Scientist: A tryptophan sits in a loop of our target, the IraD/Gp25-like domain-containing protein from unclassified Candidatus Kentron, and a nanobody is modelled against it.

The target sequence is: MNAMSTAPPTGYDLSPNDWQPALDKGGVVEGVDDIDQCVRTILLTPKGADPHRPAFGSEIHDYVDWPPDRATPHLVRETVRALRAWEPRISEVDVVISHTMGHVTATIRWVPKGDVAARDTDVRLSQ

The starting nanobody is: QVQLQESGGGLVQAGGSLRLSCAASGNTAIINSMGWYRQAPGKEREFVAAITRRGTADYADSVKGRFTISRDNAKNTVYLQMNSLKPEDTAVYYCASLSPSYWGQGTQVTVSS

Here is the predicted structure of the unmutated complex.
Amino acid sequence: MNAMSTAPPTGYDLSPNDWQPALDKGGVVEGVDDIDQCVRTILLTPKGADPHRPAFGSEIHDYVDWPPDRATPHLVRETVRALRAWEPRISEVDVVISHTMGHVTATIRWVPKGDVAARDTDVRLSQ
Amino acid sequence: QVQLQESGGGLVQAGGSLRLSCAASGNTAIINSMGWYRQAPGKEREFVAAITRRGTADYADSVKGRFTISRDNAKNTVYLQMNSLKPEDTAVYYCASLSPSYWGQGTQVTVSS
Repeated sequence: MNAMSTAPPTGYDLSPNDWQPALDKGGVVEGVDDIDQCVRTILLTPKGADPHRPAFGSEIHDYVDWPPDRATPHLVRETVRALRAWEPRISEVDVVISHTMGHVTATIRWVPKGDVAARDTDVRLSQ
Repeated sequence: QVQLQESGGGLVQAGGSLRLSCAASGNTAIINSMGWYRQAPGKEREFVAAITRRGTADYADSVKGRFTISRDNAKNTVYLQMNSLKPEDTAVYYCASLSPSYWGQGTQVTVSS
């Protein structure tokens, strides 16, 4: 039943040397890949869906089927709020919402703390 | 599998108020956001207001400050309080579920000058 297995944000306050990086094919890439995975999980988990952590996740699902011009500001706001609440390892977040072919997609550009290079995560918010 | 039934429409003089209700029945557990659209003769149907299950509301600019959407989740009912009505608010008002998409039959609101 675990939509997300990661701990609350306090686990992300460890020094850079304390976590297993997913930044490359054998090690360091794992940290960036882990952040990417957490971004996806935070956004795709509706608040209340995890009974052990009912505040975890996002409220974006409330807005995905709203008319596009009405949905976009809410989707941006809720994406930023959720990431600020649950992914402390990133310093900058920019969000672009795309409504194409009946799909809603968020492109999240983020920068790991202590880094200058941005990363993009694409998350499909609707079916 | 969801039915939406509007009520509360009618004729009112400019400056007056009306309260529309929309009761949902059937498999209402799948409904998240509900809202109101309206269509005046010769015009496209337009967004008026919507509200999430958690209570967050949004409004078209033309009605902001005059209309208030609310919901009672225990009764599966959404309300539209319309104040300071103008002749340009004259339309058929449709209740809608936004996800999944269901529509009511519409209720006529006529605002006389």

How do the two meet?

Colleague: Every structure and outcome here is computed, and none is measured at the bench. Numbering runs sequentially along each chain, without an antibody scheme. That tryptophan is target Trp66, and binder Ser33, Ala50, Asp58 and Leu98 surround it. The target also presents acidic Glu59, Asp62 and Asp65 to the binder's loops, while its helical Arg70 and His74 meet binder Asp58.

Scientist: What happens to the binder with p.Ile51Leu + p.Leu98Val, in CDR2 and CDR3?

Colleague: Predicted binding is weaker. Ile51 only grazes target Trp66, while Leu98 rests against it. The variant has no reliable pose, so its contacts are unknown. Valine may be too short, but either replacement could be responsible.

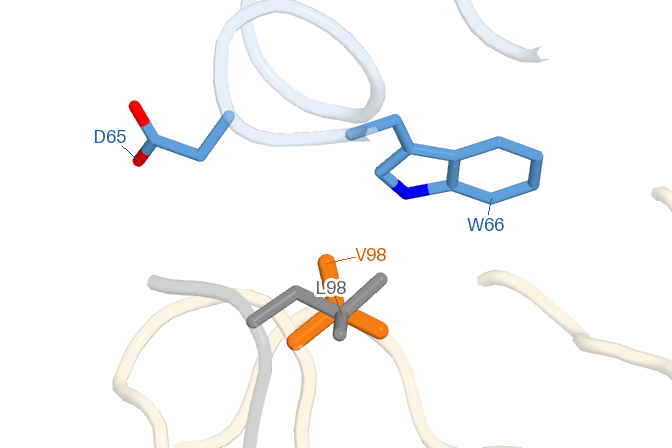
The p.Leu98Val replacement is shown with the old side chain gray, the new one orange, and target Asp65 and Trp66 blue. Here and below, any dashes link polar atoms that lie close in one sampled model; the description keeps to bonds found in a majority of the models.

Scientist: And p.Leu98Ala alone?

Colleague: It is predicted to diminish binding greatly, so the start remains the incumbent. No convincing complex emerges. Alanine's lone methyl group probably cannot cover the ring of target Trp66 as leucine does.

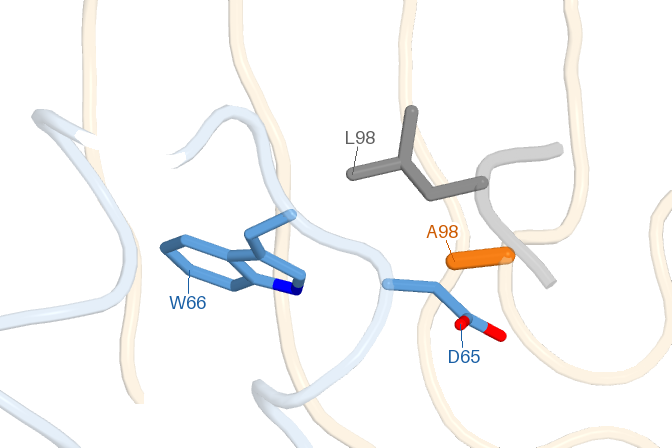
Here p.Leu98Ala appears beside target Asp65 and Trp66.

Scientist: What about p.Ile30Arg + p.Asn32Phe + p.Ser101Pro, across CDR1 and CDR3?

Colleague: That design is expected to be a weaker binder, and its placement is uncertain. Asn32 hydrogen-bonds to target Asp62 and the backbone of target His61, which a phenyl ring cannot reproduce. Ile30 and Ser101 have no stable contacts, though replacing them could alter the loops.

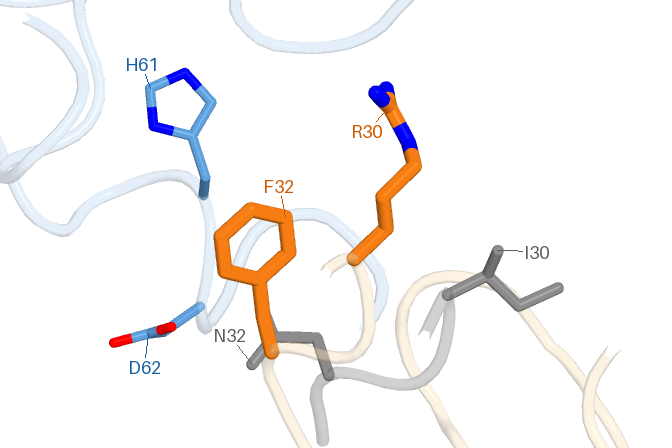
The view shows p.Asn32Phe and p.Ile30Arg with target His61 and Asp62.

Scientist: How does p.Tyr59Asn, in CDR2, fare?

Colleague: Predicted affinity increases, and this becomes the incumbent. Both residues hydrogen-bond to target Arg70 through their own backbone, so the contacts do not explain the gain.

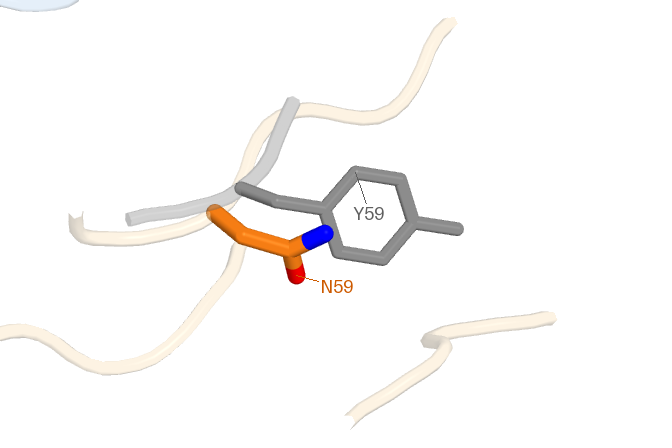
The p.Tyr59Asn replacement has no target residue near enough to draw.

Scientist: On that background, what does p.Ile51Leu + p.Asp58Thr + p.Leu98Asp do?

Colleague: The design is predicted to bind far more weakly, with no dependable pose. In CDR2, Asp58 lies against target Trp66, forms a salt bridge with target Arg70 and hydrogen-bonds to target His74. Threonine removes its charge, while aspartate at 98 brings charge to a nonpolar contact. Either could hurt.

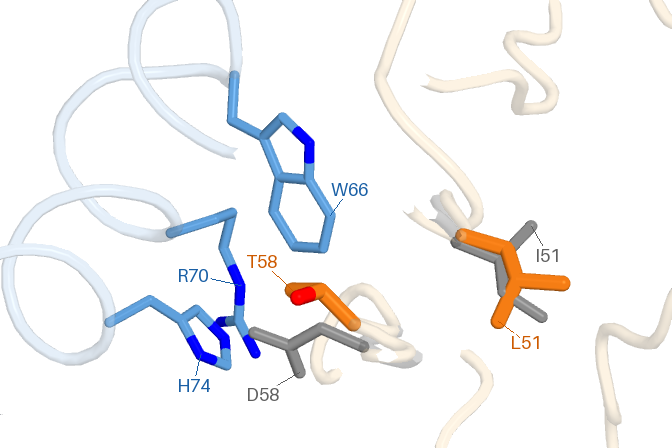
Overlaid on the incumbent's pose, p.Asp58Thr and p.Ile51Leu appear with target Trp66, Arg70 and His74.

Scientist: What comes of p.Asn32Gly + p.Pro100Gly, in CDR1 and CDR3?

Colleague: The pair is predicted to boost binding, and both carry forward. Position 32 loses its hydrogen bond to target Asp62, position 100 has no stable contact before or after, and binder Ser99 loses its hydrogen bond to target Asp65. Those losses cannot explain the improvement, though glycine might let the loops settle with less strain.

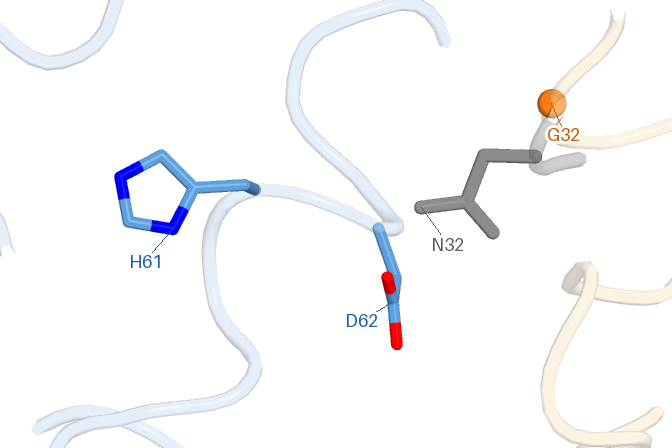
This is p.Asn32Gly, drawn with target His61 and Asp62.

Scientist: And p.Ala50Asn + p.Leu98Arg + p.Ser99Thr, in CDR2 and CDR3?

Colleague: Predicted affinity decreases sharply. In the incumbent, Ala50 and Leu98 flank target Trp66, and Leu98 and Ser99 touch target Asp65. The variant cannot be placed with confidence. Larger, polar groups may fit poorly around the tryptophan, even with an acid nearby for arginine.

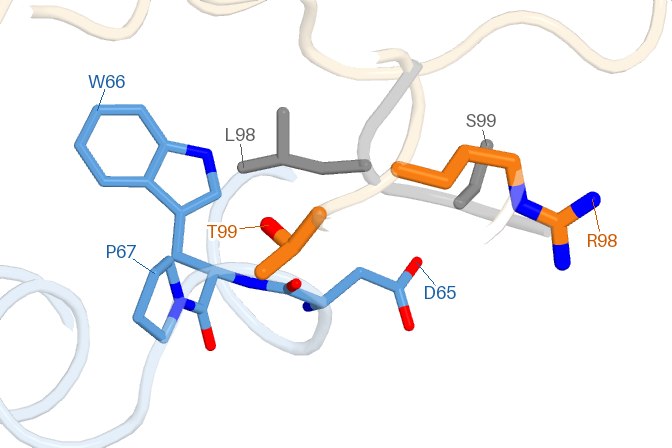
Target Asp65, Trp66 and Pro67 accompany p.Ser99Thr and p.Leu98Arg, laid onto the incumbent's pose.

Scientist: What about p.Ser33Lys + p.Thr52Ser + p.Ser99His, one in each CDR?

Colleague: Predicted binding is much weaker, again without a trustworthy pose. Ser33 nestles against target Trp66 and hydrogen-bonds both to it and to the backbone of target Asp62. Lysine may not fit there. The other replacements could also disturb Thr52's contacts with target Asp62, Tyr63 and Trp66, or Ser99's with target Asp65.

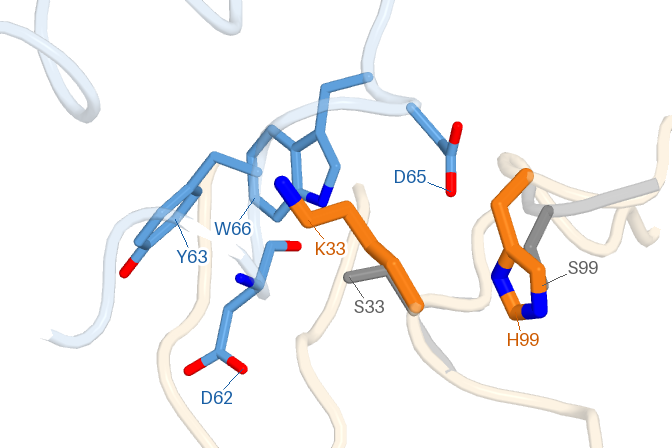
Placed on the incumbent's pose, p.Ser99His and p.Ser33Lys are shown with target Asp62, Tyr63, Asp65 and Trp66.

Scientist: How about p.Ser33Val + p.Leu98Phe?

Colleague: This is expected to be a far weaker binder, and its docking is unresolved. Both positions border target Trp66. Valine lacks serine's hydrogen-bonding hydroxyl, and phenylalanine may crowd the space leucine fills, but their effects cannot be separated.

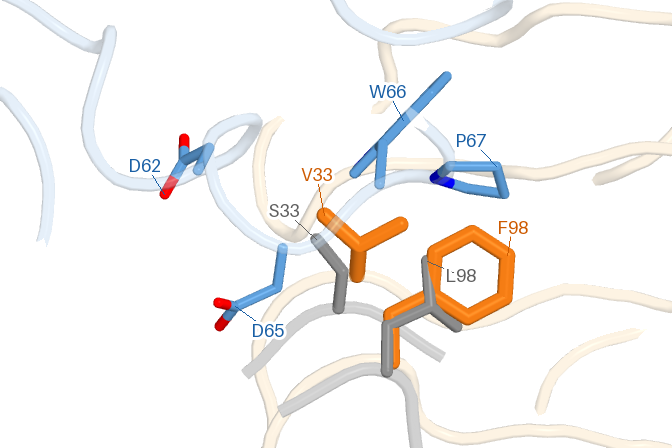
The close-up shows p.Leu98Phe and p.Ser33Val with target Asp62, Asp65, Trp66 and Pro67.

Scientist: What does p.Ala29Ser + p.Ala57Thr + p.Asn59Tyr do in CDR1 and CDR2?

Colleague: Predicted binding is essentially unchanged, so the incumbent stays. Position 29 still has no lasting contact, Thr57 brushes target His74, and binder Asp58 loses its hydrogen bond to that histidine. Tyr59 keeps the backbone bond to target Arg70. Asparagine's earlier advantage may depend on context or be offset here.

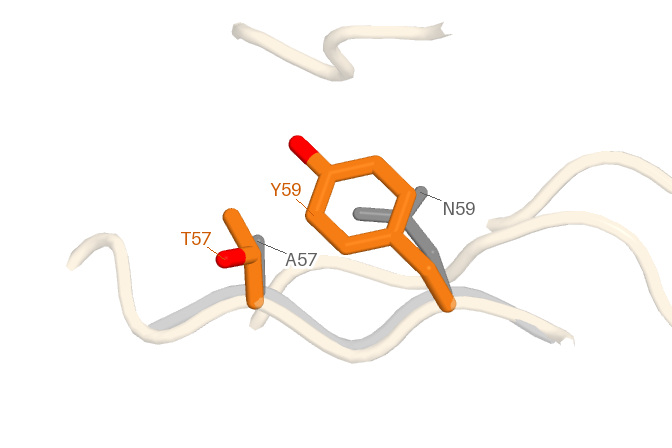
Both p.Asn59Tyr and p.Ala57Thr are shown, with no target residue close enough to include.

Scientist: And p.Ile30Ser + p.Thr56Arg + p.Leu98Met, spanning all three CDRs?

Colleague: The design is predicted to bind more tightly and becomes the incumbent. Thr56 only skims target Tyr63 and Trp66, whereas the longer, positive Arg56 forms a salt bridge with target Glu59. Met98 stays against target Trp66 but leaves target Asp65, and position 30 remains uninvolved. Binder Thr52 loses contact with the tryptophan, and Asn59 loses its bond to target Arg70. The new bridge is a plausible source of the gain, though this design does not isolate it.

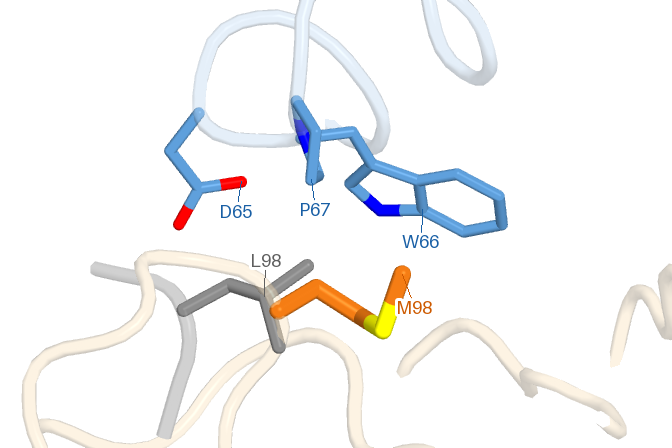
Here p.Leu98Met is drawn with target Asp65, Trp66 and Pro67.

Scientist: What follows from p.Ser33Ala + p.Thr52Ser + p.Ser99Asn?

Colleague: Predicted affinity decreases. Ala33 still touches target Trp66 but loses serine's hydrogen bonds. Ser52 keeps target Tyr63 and loses target Asp62, while Asn99 maintains contact with target Asp65. The missing hydroxyl at 33 and methyl at 52 could both contribute, despite a new contact between binder Met98 and target Pro67.

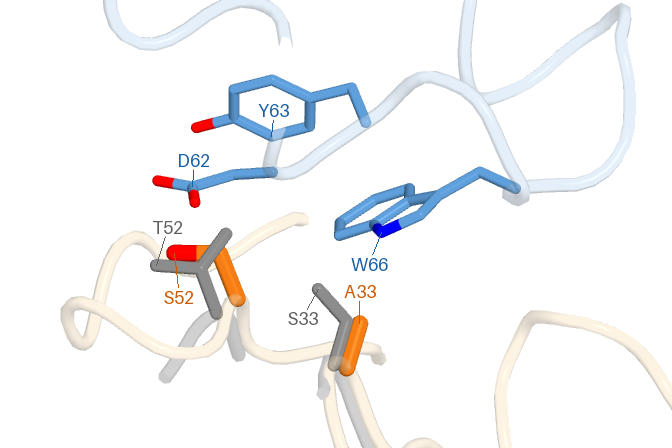
Target Asp62, Tyr63 and Trp66 appear with p.Thr52Ser and p.Ser33Ala.

Scientist: And p.Met98His by itself?

Colleague: Predicted affinity holds about level, and methionine stays. Histidine keeps the contact with target Trp66 and adds target Asp65, which binder Ser99 releases. Binder Tyr37 meets target Pro67, Thr52 regains the tryptophan, and Asn59 recovers its backbone bond to target Arg70. A modest polar ring seems acceptable at 98, but extra contacts need not mean tighter predicted binding.

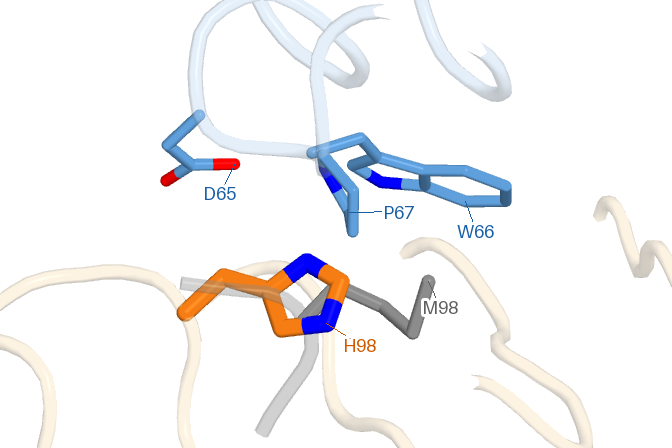
The view shows p.Met98His beside target Asp65, Trp66 and Pro67.

Scientist: How does p.Arg56Leu compare?

Colleague: It is predicted to diminish binding greatly. The salt bridge to target Glu59 disappears, and leucine only grazes target Glu59, Asp62 and Tyr63. Binder Arg54 picks up a bridge to that glutamate, apparently without compensating. This suggests that positive charge at 56 suits the acidic patch.

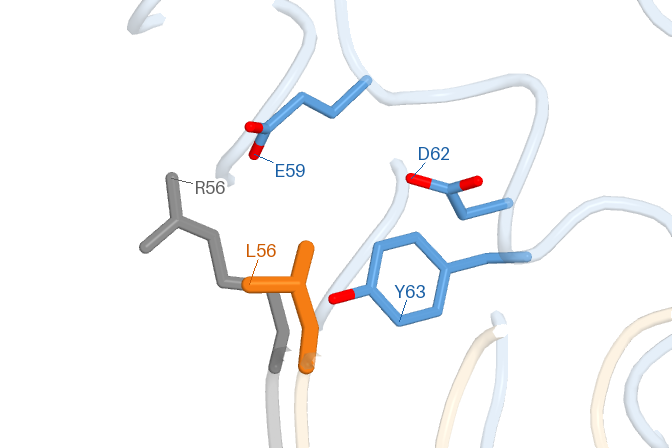
This is p.Arg56Leu, with target Glu59, Asp62 and Tyr63.

Scientist: What about p.Thr52Ser + p.Arg56Lys + p.Asp58Ile, all in CDR2?

Colleague: Predicted binding is far weaker. Lys56 preserves the bridge to target Glu59, and Ser52 hydrogen-bonds to target Asp62 but leaves target Tyr63. Ile58 retains target Trp66 while losing target Arg70 and His74. Binder Ser33 also stops lying against the tryptophan and gains bonds to target Asp65. Losing aspartate's polar contacts is a likely cause, but the other replacements may share responsibility.

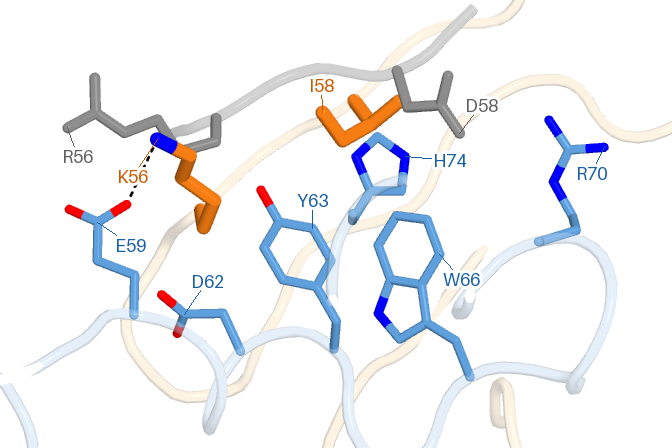
Both p.Asp58Ile and p.Arg56Lys appear with target Glu59, Asp62, Tyr63, Trp66, Arg70 and His74.

Scientist: And p.Ser33Arg + p.Met98Val?

Colleague: That design is predicted to bind much more weakly, and no credible pose emerges. Arginine may overfill serine's hydrogen-bonding niche beside target Trp66, while valine may fall short of the ring that methionine reaches.

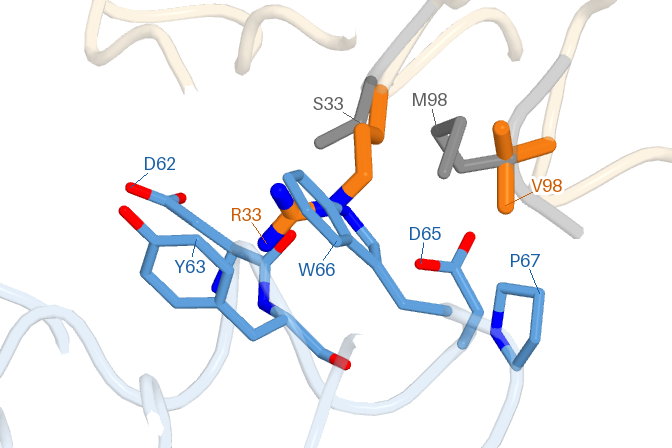
Superimposed on the incumbent's pose, p.Ser33Arg and p.Met98Val appear with target Asp62, Tyr63, Asp65, Trp66 and Pro67.

Scientist: What does p.Asp58Asn do?

Colleague: Predicted affinity decreases. Asparagine still touches target His74 but loses the hydrogen bond to it, the salt bridge to target Arg70 and the contact with target Trp66. Since the two side chains are similar in size, the negative charge probably matters.

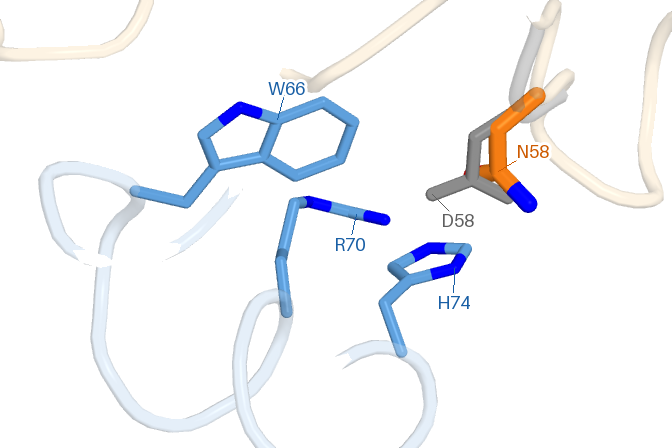
Here p.Asp58Asn is shown with target Trp66, Arg70 and His74.

Scientist: Which design is best overall?

Colleague: The incumbent, carrying p.Ile30Ser + p.Asn32Gly + p.Thr56Arg + p.Tyr59Asn + p.Leu98Met + p.Pro100Gly. It is expected to be a much stronger binder than the start, and its interface is modelled with confidence.

Its sequence is: QVQLQESGGGLVQAGGSLRLSCAASGNTASIGSMGWYRQAPGKEREFVAAITRRGRADNADSVKGRFTISRDNAKNTVYLQMNSLKPEDTAVYYCASMSGSYWGQGTQVTVSS

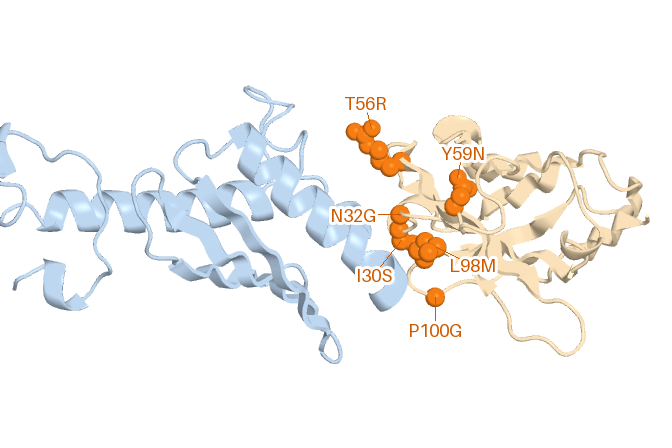
The whole complex shows the target in pale blue and the binder in pale orange, with side chains that differ from the start as orange spheres.

Scientist: So what does this target want from a binder?

Colleague: The predictions favor a snug fit around target Trp66, with complementary charges on either side. Around the ring, that means small, hydrogen-bonding Ser33, compact Ala50 and a medium-sized residue at binder position 98, such as methionine, leucine or histidine. On the acidic side, binder Arg56 pairs with target Glu59 and Arg54 with target Asp62, while Thr52 rests on target Asp62 and Tyr63, and Ser99 on target Asp65. On the other side, negative Asp58 engages target Arg70 and His74, with framework Phe47 against that arginine.

The clearest things to avoid in the binder are alanine at 98, leucine in place of the positive residue at 56, and loss of the charge at 58. Replacing Ser33, shortening Thr52, or putting valine, phenylalanine or a charged residue at 98 also looks unfavorable, though that evidence comes only from combined replacements.